# Nanobody design against a carboxymuconolactone decarboxylase family protein

The target was a carboxymuconolactone decarboxylase family protein from *Corynebacterium urogenitale*. The site was a mostly helical surface, where hydrophobic side chains lay among charged ones, bordered by loops near both ends of the chain.

Target sequence: MAFMCDSLPLDEVTPGAYRALLDLLRVSRSTSRRAQLPADIRELVCVRASQLNGCNVCLDVHIPLAVRAGVAREKLAALEKRRDPPANGAVQWTEAEVAALDLAERLTLTADPRWGNKTELAQAVARAAEVFSREQIAALEWTVVTINSFNRVSILGDL

Starting nanobody (118 residues): EVQLQESGGGLVQAGGSLRLSCAASGSIDNYFLLGWYRQAPGKQREVVAVIIFGFIIEYVDSVKGRFTISRDNAKNTVYLQMNSLKPEDTAVYYCNVKRFFSGRKEEWGKGTLVTVSS

Computed backbone of the complex, before any changes:
């Protein structure tokens, strides 16, 4: 009977916790705006984290937002295979996109040995510092933390 | 689940204004997306304006600066203020709400016709 249970509507059952999550989203987006983190980078990272966590609801939200923020549709189509592209389908990623995506992937999959360890995560942060300001990196990290939280809440609501 | 009823549509001259209302039969606080969509004859339904998680507001480019989405939680109502209307805004306008939980359930209104004459 494991999959015959109804979804637990966390926004209804625990409205205070859900409100706190919404407040985190609000602060994360204002942090990104104040740091001048480009909106296309922010949304690209949200799409990627949502792919890694298998959150279709979050993809339905963030793919259109990424397109409107200026992410090329070709890049969105190539994103899942960025690290292992087909021979005739590779797209060119900017240094900023590579740094942001590498950080987002490693932070999302921190326990997966295929994505390295804390040393490799620290190296990803250091590479991001070659492209982003300190404030932009903090905003990017909060974006990844926030989208991962929403991915999990959304997946729980879709059981 | 809530029932949605749109109102405020009608015939208006180009350059005019209309305010659409979408009254919900119950609380809309649990819906992560509140939106207005439109469908012109022979075209697919398209997004016009959405409020996501209560504070992320997005518009289709063709209405930016002319339309404003808002809500009144006490009245369980979503609004679309439509200014500087153009003939290409002619469509049936639909209200939509989506839950983040429970299998991505959504509810649609029956629509209200907006006709903009030149």
């Amino acid at each position: 009977m494991a999959f015959m249970c109804d979804s637990l509507p966390l926004d209804e059952v625990t409205p205070g916790a859900y409100r706190a999550l919404l407040d985190l989203l609000r602060v994360s987006r204002s942090t990104s705006r104040r740091a001048q983190l480009p909106a296309d980078i922010r949304e690209l990272v949200c799409v990627r984290a949502s792919q890694l966590n298998g959150c279709n609801v979050c993809l339905d939200v963030h793919i259109p937002l990424a397109v409107r923020a200026g992410v090329a549709r070709e890049k969105l189509a190539a994103l899942e295979k960025r690290r292992d592209p087909p021979a005739n389908g590779a797209v060119q990623w900017t240094e900023a996109e590579v740094a942001a995506l590498d950080l987002a992937e490693r932070l999302t999959l921190t326990a997966d040995p295929r994505w390295g360890n804390k040393t490799e995560l620290a190296q990803a942060v250091a590479r991001a510092a070659e492209v982003f300001s300190r404030e932009q990196i903090a905003a990017l990290e909060w974006t990844v933390v926030t989208i991962n939280s929403f991915n999990r809440v959304s997946i729980l609501g879709d059981l | 689940e809530v029932q949605l009823q749109e109102s405020g549509g009608g015939l208006v001259q180009a350059g005019g204004s209309l305010r659409l209302s979408c009254a919900a039969s119950g609380s809309i606080d649990n819906y992560f997306l509140l939106g207005w969509y439109r469908q012109a004859p022979g075209k697919q339904r398209e997004v016009v304006a959405v409020i996501i998680f209560g504070f992320i507001i997005e518009y289709v480019d063709s209405v930016k600066g002319r339309f404003t989405i808002s809500r009144d939680n006490a009245k369980n109502t979503v609004y679309l203020q439509m200014n500087s209307l153009k003939p290409e805004d002619t469509a049936v306008y639909y209200c939509n709400v989506k839950r983040f939980f429970s299998g991505r359930k959504e509810e649609w209104g029956k629509g209200t016709l907006v006709t903009v004459s030149s």

All structures and outcomes here were model predictions, untested by experiment. Residues are numbered sequentially along each chain, not by an antibody scheme. Each variant carried one new nanobody mutation and was compared with the running best, initially the starting design.

## 1. I56->T

Our model suggested that I56->T hindered recognition of the target. In CDR2, I56 had rested against target R29. The variant had no reliable docked structure, so it is only an inference that the smaller, polar threonine made a poorer partner for the arginine's hydrocarbon stem.

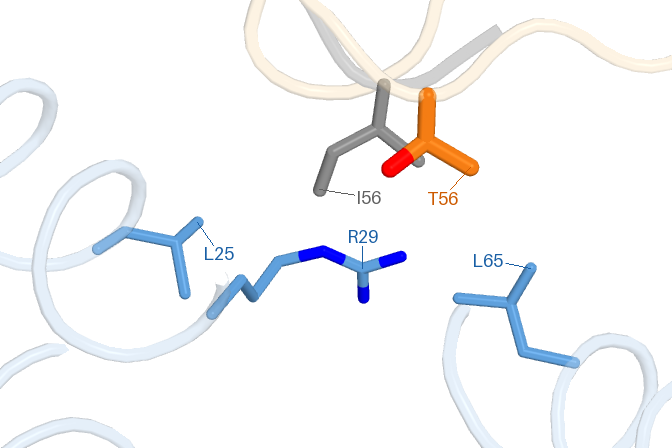
Close-up of I56->T near target L25, R29 and L65, with the old side chain gray, the new one orange and target residues blue. In every panel, a dashed line is a polar contact in that particular model; the text follows the consensus of the predictions, so the two can differ.

## 2. F53->L

The takeaway for F53->L was that predicted binding deteriorated. This CDR2 phenylalanine had sat against a hydrophobic patch formed by target L22, L25 and F150. The model could not place the variant with confidence, but leucine may have lacked the reach and flat surface to cover that patch.

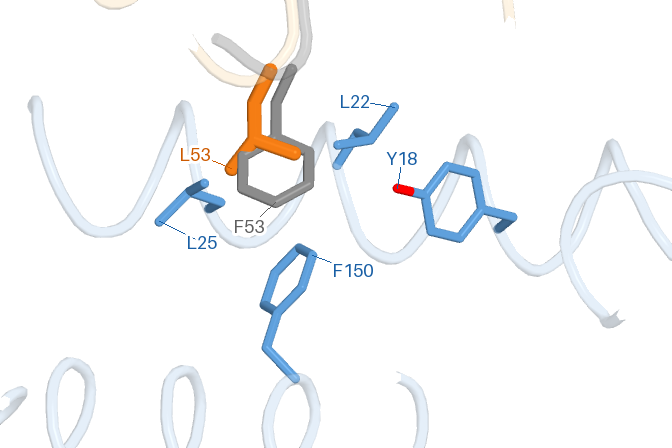
Close-up of F53->L with target Y18, L22, L25 and F150.

## 3. F101->N

When introduced into CDR3, F101->N had little effect on predicted binding. The ring had touched target D11, Y18, V153 and G157. Asparagine kept all but Y18, added P9 and hydrogen-bonded to D11, while nanobody F100 picked up Y18. These gains plausibly offset the missing ring, but the starting design remained the running best.

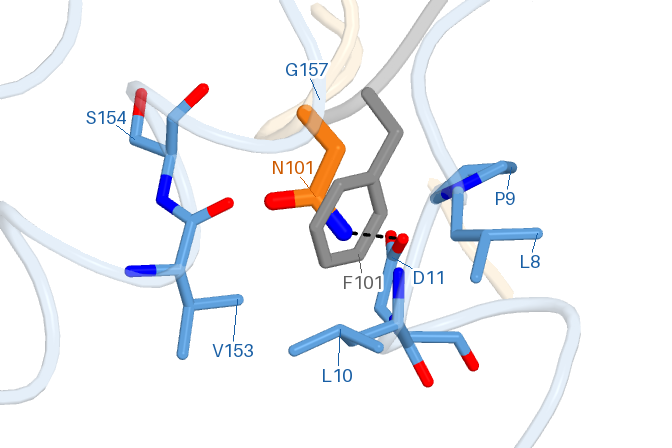
Close-up of F101->N with target L8, P9, L10, D11, V153, S154 and G157.

## 4. K98->R

Introducing K98->R gave an improvement in predicted binding. The CDR3 lysine had made no consistent contact, whereas arginine lay against target D60 and formed a salt bridge with it. Both are positive, so arginine's longer reach and broad guanidinium group probably made the difference. This variant became the running best.

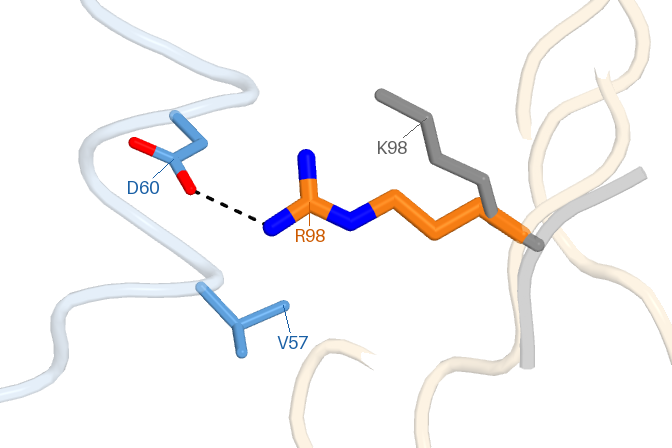
Close-up of K98->R with target V57 and D60.

## 5. I52->T

The model suggested that I52->T severely hindered recognition. I52, in CDR2, had nestled against target V61 and L65, and with threonine no trustworthy binding mode emerged. Placing a hydroxyl against two aliphatic side chains, while removing hydrocarbon surface, was the likely cost.

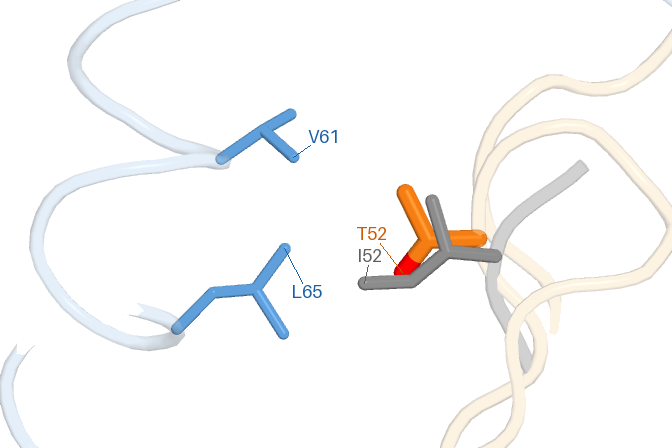
Close-up of I52->T with target V61 and L65.

## 6. R99->L

For R99->L, predicted binding deteriorated sharply. The CDR3 arginine had formed salt bridges with target D11 and E12; leucine merely leaned on E12. Nanobody R98 also lost target D60, and new CDR1 contacts with target Y18 and R19 did not compensate. The acidic pair appeared to need a positive partner.

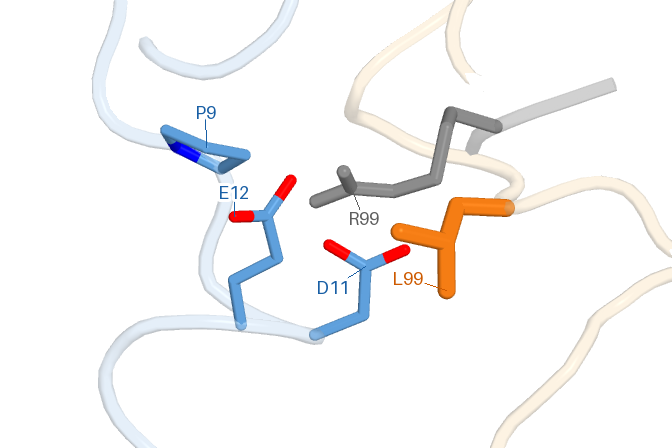
Close-up of R99->L with target P9, D11 and E12.

## 7. D29->E

Placed in CDR1, D29->E left predicted binding about the same. Neither acid made lasting contact with the target, so an extra methylene presumably had little to act on. The running best kept its aspartate.

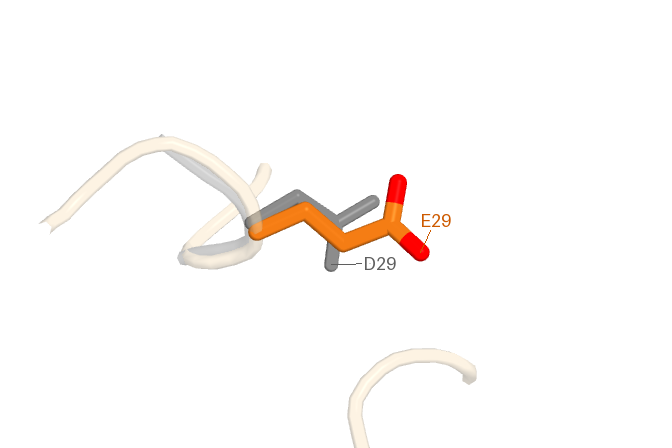
Close-up of D29->E, with no target residue near enough to be drawn.

## 8. F55->W

Introducing F55->W brought a decline in modelled binding. Both rings lay against target L25, R26 and R29 from CDR2, so the contacts did not explain the loss. The bulkier indole may simply have fitted that surface less comfortably.

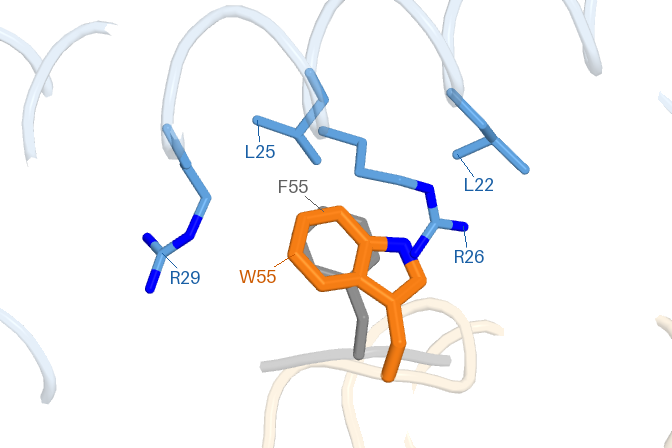
Close-up of F55->W with target L22, L25, R26 and R29.

## 9. S102->R

Our model suggested that S102->R enhanced recognition. The CDR3 serine had only grazed target G157, while arginine reached P9 and formed a salt bridge with E12, plausibly benefiting from this acidic corner. Target Y18 passed from nanobody F101 to F100, and nanobody K105 hydrogen-bonded to the G157 backbone. The mutation joined R98 in the running best.

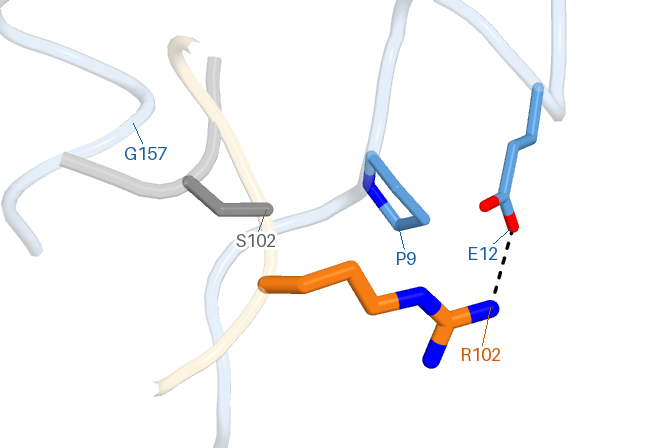
Close-up of S102->R with target P9, E12 and G157.

## 10. F32->L

The takeaway for F32->L was weaker predicted binding. From CDR1, phenylalanine had spanned target V57 and V61, but leucine reached only V61. Surrounding contacts shifted too, and nanobody K105 lost its hydrogen bond to target G157. Covering both valines seemed to take the larger side chain.

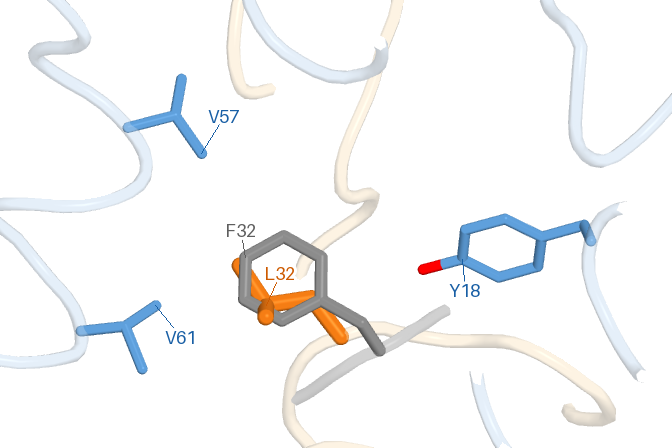
Close-up of F32->L with target Y18, V57 and V61.

## 11. F53->Y

When introduced into CDR2, F53->Y greatly improved predicted binding. Tyrosine preserved the ring's contacts with target L22, L25 and F150 and added a hydrogen bond to H62, suggesting that its hydroxyl had found a polar partner beside the hydrophobic patch.

CDR3 also resettled. Nanobody F101 traded target L10, D11 and V153 for L8, while nanobody R102 and G103 gained backbone hydrogen bonds to target G157 and D158, respectively. This variant became the running best.

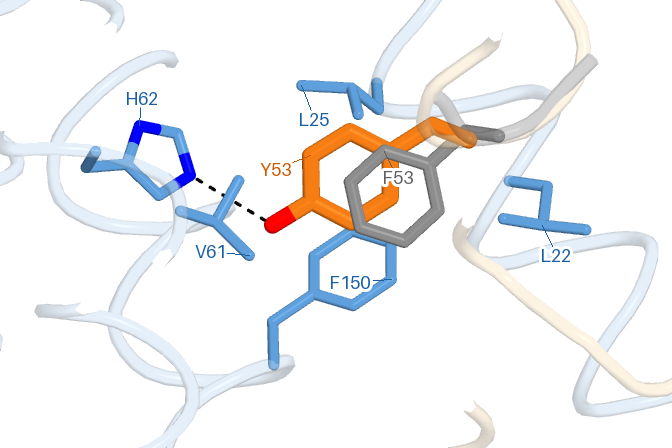
Close-up of F53->Y with target L22, L25, V61, H62 and F150.

## 12. F100->M

Introducing F100->M produced a steep decline in predicted binding. The CDR3 ring had contacted target Y18, V57, F150, V153 and S154; methionine retained only the last two. The hydrogen bond from nanobody Y53 to target H62 also disappeared. A slender, flexible chain apparently could not fill the space occupied by the ring.

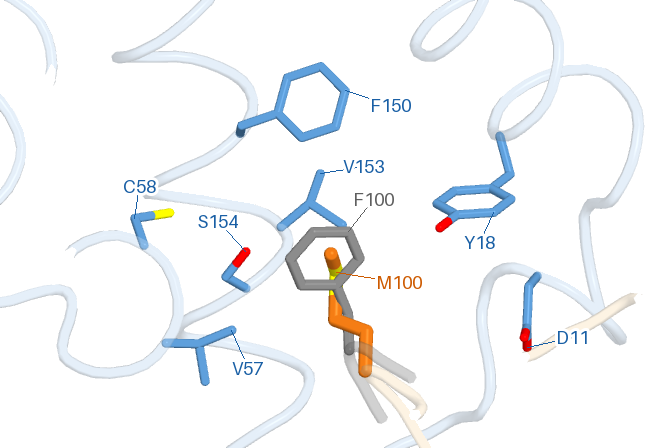
Close-up of F100->M with target D11, Y18, V57, C58, F150, V153 and S154.

## 13. Y53->V

The model suggested that Y53->V strongly hindered recognition. Valine still touched target L22 and L25 but lost F150 and the hydrogen bond to H62, and nanobody I52 slipped off target L65. Together with the leucine result, this implied that the patch favored an aromatic ring over a shorter aliphatic group.

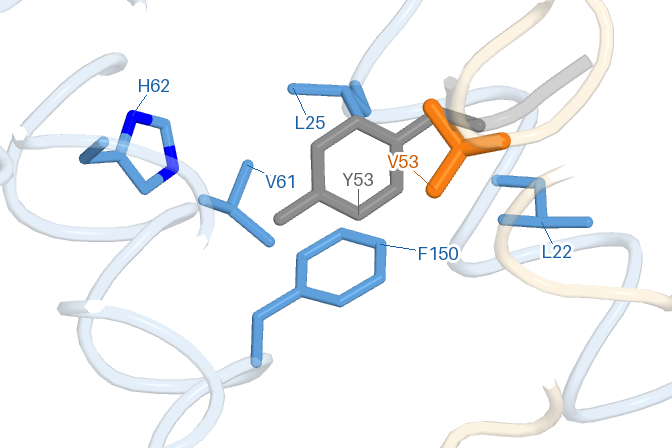
Close-up of Y53->V with target L22, L25, V61, H62 and F150.

## 14. Y59->R

For Y59->R, predicted binding deteriorated greatly. This CDR2 tyrosine had made a backbone hydrogen bond to target R68, which arginine scarcely brushed. Nanobody R98 and G103 lost interactions as well. Since the original bond involved the backbone, the cause was uncertain; altered local structure or repulsion from R68 could have contributed.

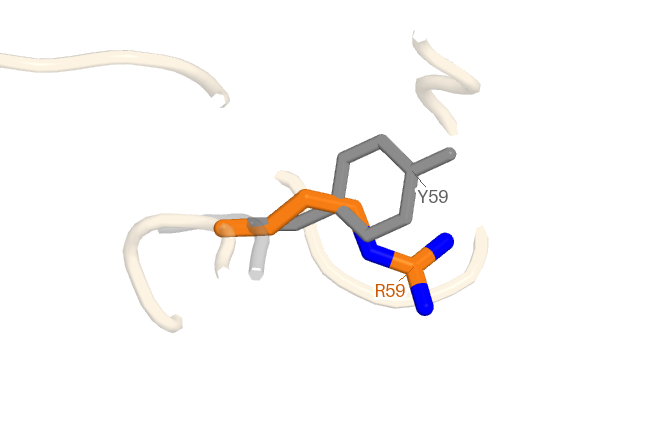
Close-up of Y59->R, with no target residue close enough to be shown.

## 15. R102->Y

Placed in CDR3, R102->Y badly impaired predicted binding. By this stage, the arginine's contact was a backbone-to-backbone hydrogen bond with target G157. Tyrosine only skimmed target S7 and G157, and nanobody Y59 and G103 lost their backbone hydrogen bonds. The rigid, uncharged ring may have disturbed how the loop sat beside this acidic region.

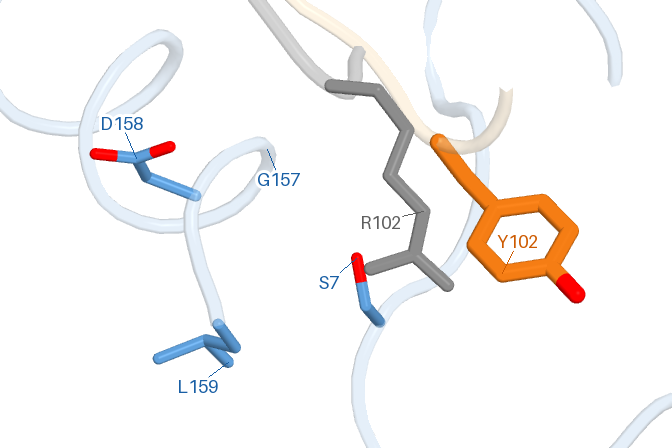
Close-up of R102->Y with target S7, G157, D158 and L159.

## 16. E58->Y

Introducing E58->Y caused a large drop in modelled binding. The CDR2 glutamate had touched target L65 and formed a salt bridge with R68. Tyrosine lay against target P64 and R68 but offered no negative charge, probably the main loss. A new salt bridge from nanobody K105 to target D158 did not make up for it.

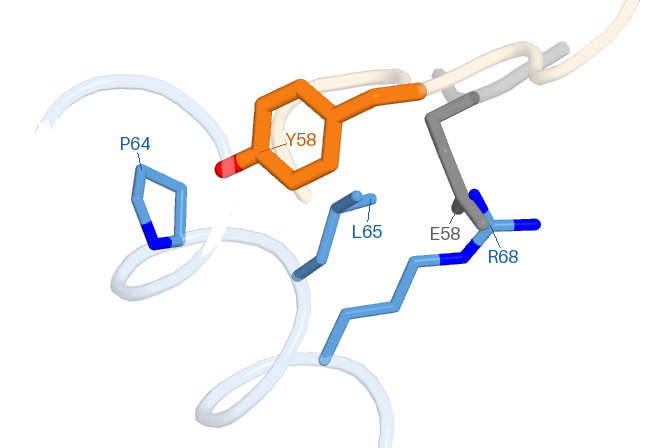
Close-up of E58->Y with target P64, L65 and R68.

## 17. F101->L

Our model suggested that F101->L greatly hindered recognition. The ring now lay along target S7, L8 and P9, and leucine kept only P9. Nanobody N30, R98 and G103 also lost interactions. Asparagine had been tolerated here, but it offered a hydrogen bond that leucine could not, and was tested before CDR3 resettled.

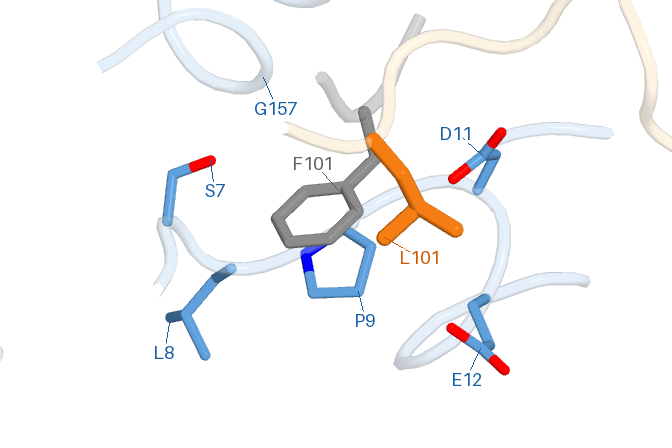
Close-up of F101->L with target S7, L8, P9, D11, E12 and G157.

## The best design

The best design carried F53->Y + K98->R + S102->R. Its predicted binding was far better than that of the starting nanobody, and its interface was modelled with confidence.

Final sequence: EVQLQESGGGLVQAGGSLRLSCAASGSIDNYFLLGWYRQAPGKQREVVAVIIYGFIIEYVDSVKGRFTISRDNAKNTVYLQMNSLKPEDTAVYYCNVRRFFRGRKEEWGKGTLVTVSS

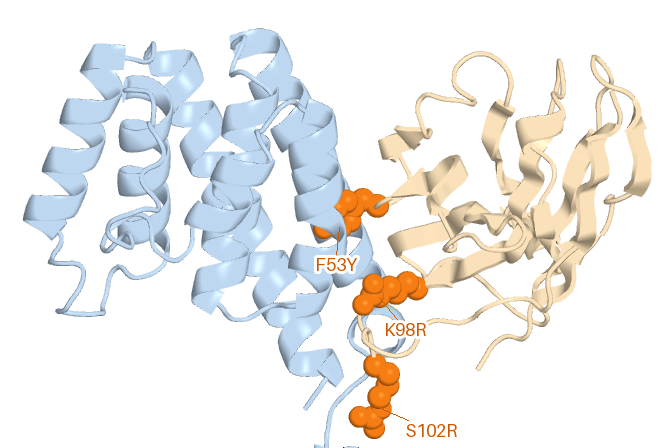
The whole final complex, with the target pale blue, the nanobody pale orange and side chains that differ from the start as orange spheres.

## What this target wants from a binder

The predictions favored aromatic rings on the hydrophobic surfaces: nanobody Y53 on target L22, L25 and F150 with a hydrogen bond to H62, F100 among target Y18, V57 and F150, and F32 across target V57 and V61. Nanobody I52 and I56 did better than threonine, and F55 better than tryptophan. F101 suited the target's S7 to P9 loop, although asparagine was tolerated in an earlier background.

Around these, the predictions favored complementary charge: nanobody R98 for target D60, R99 for target D11 and E12, and E58 for target R68. They also preferred nanobody Y59 and R102, both of which ultimately engaged the target through backbone hydrogen bonds.

The changes to avoid, by these predictions, were replacing interface rings with aliphatic chains, making hydrophobic contacts polar, removing the charge at nanobody position 58 or 99, and placing arginine at 59 or tyrosine at 102.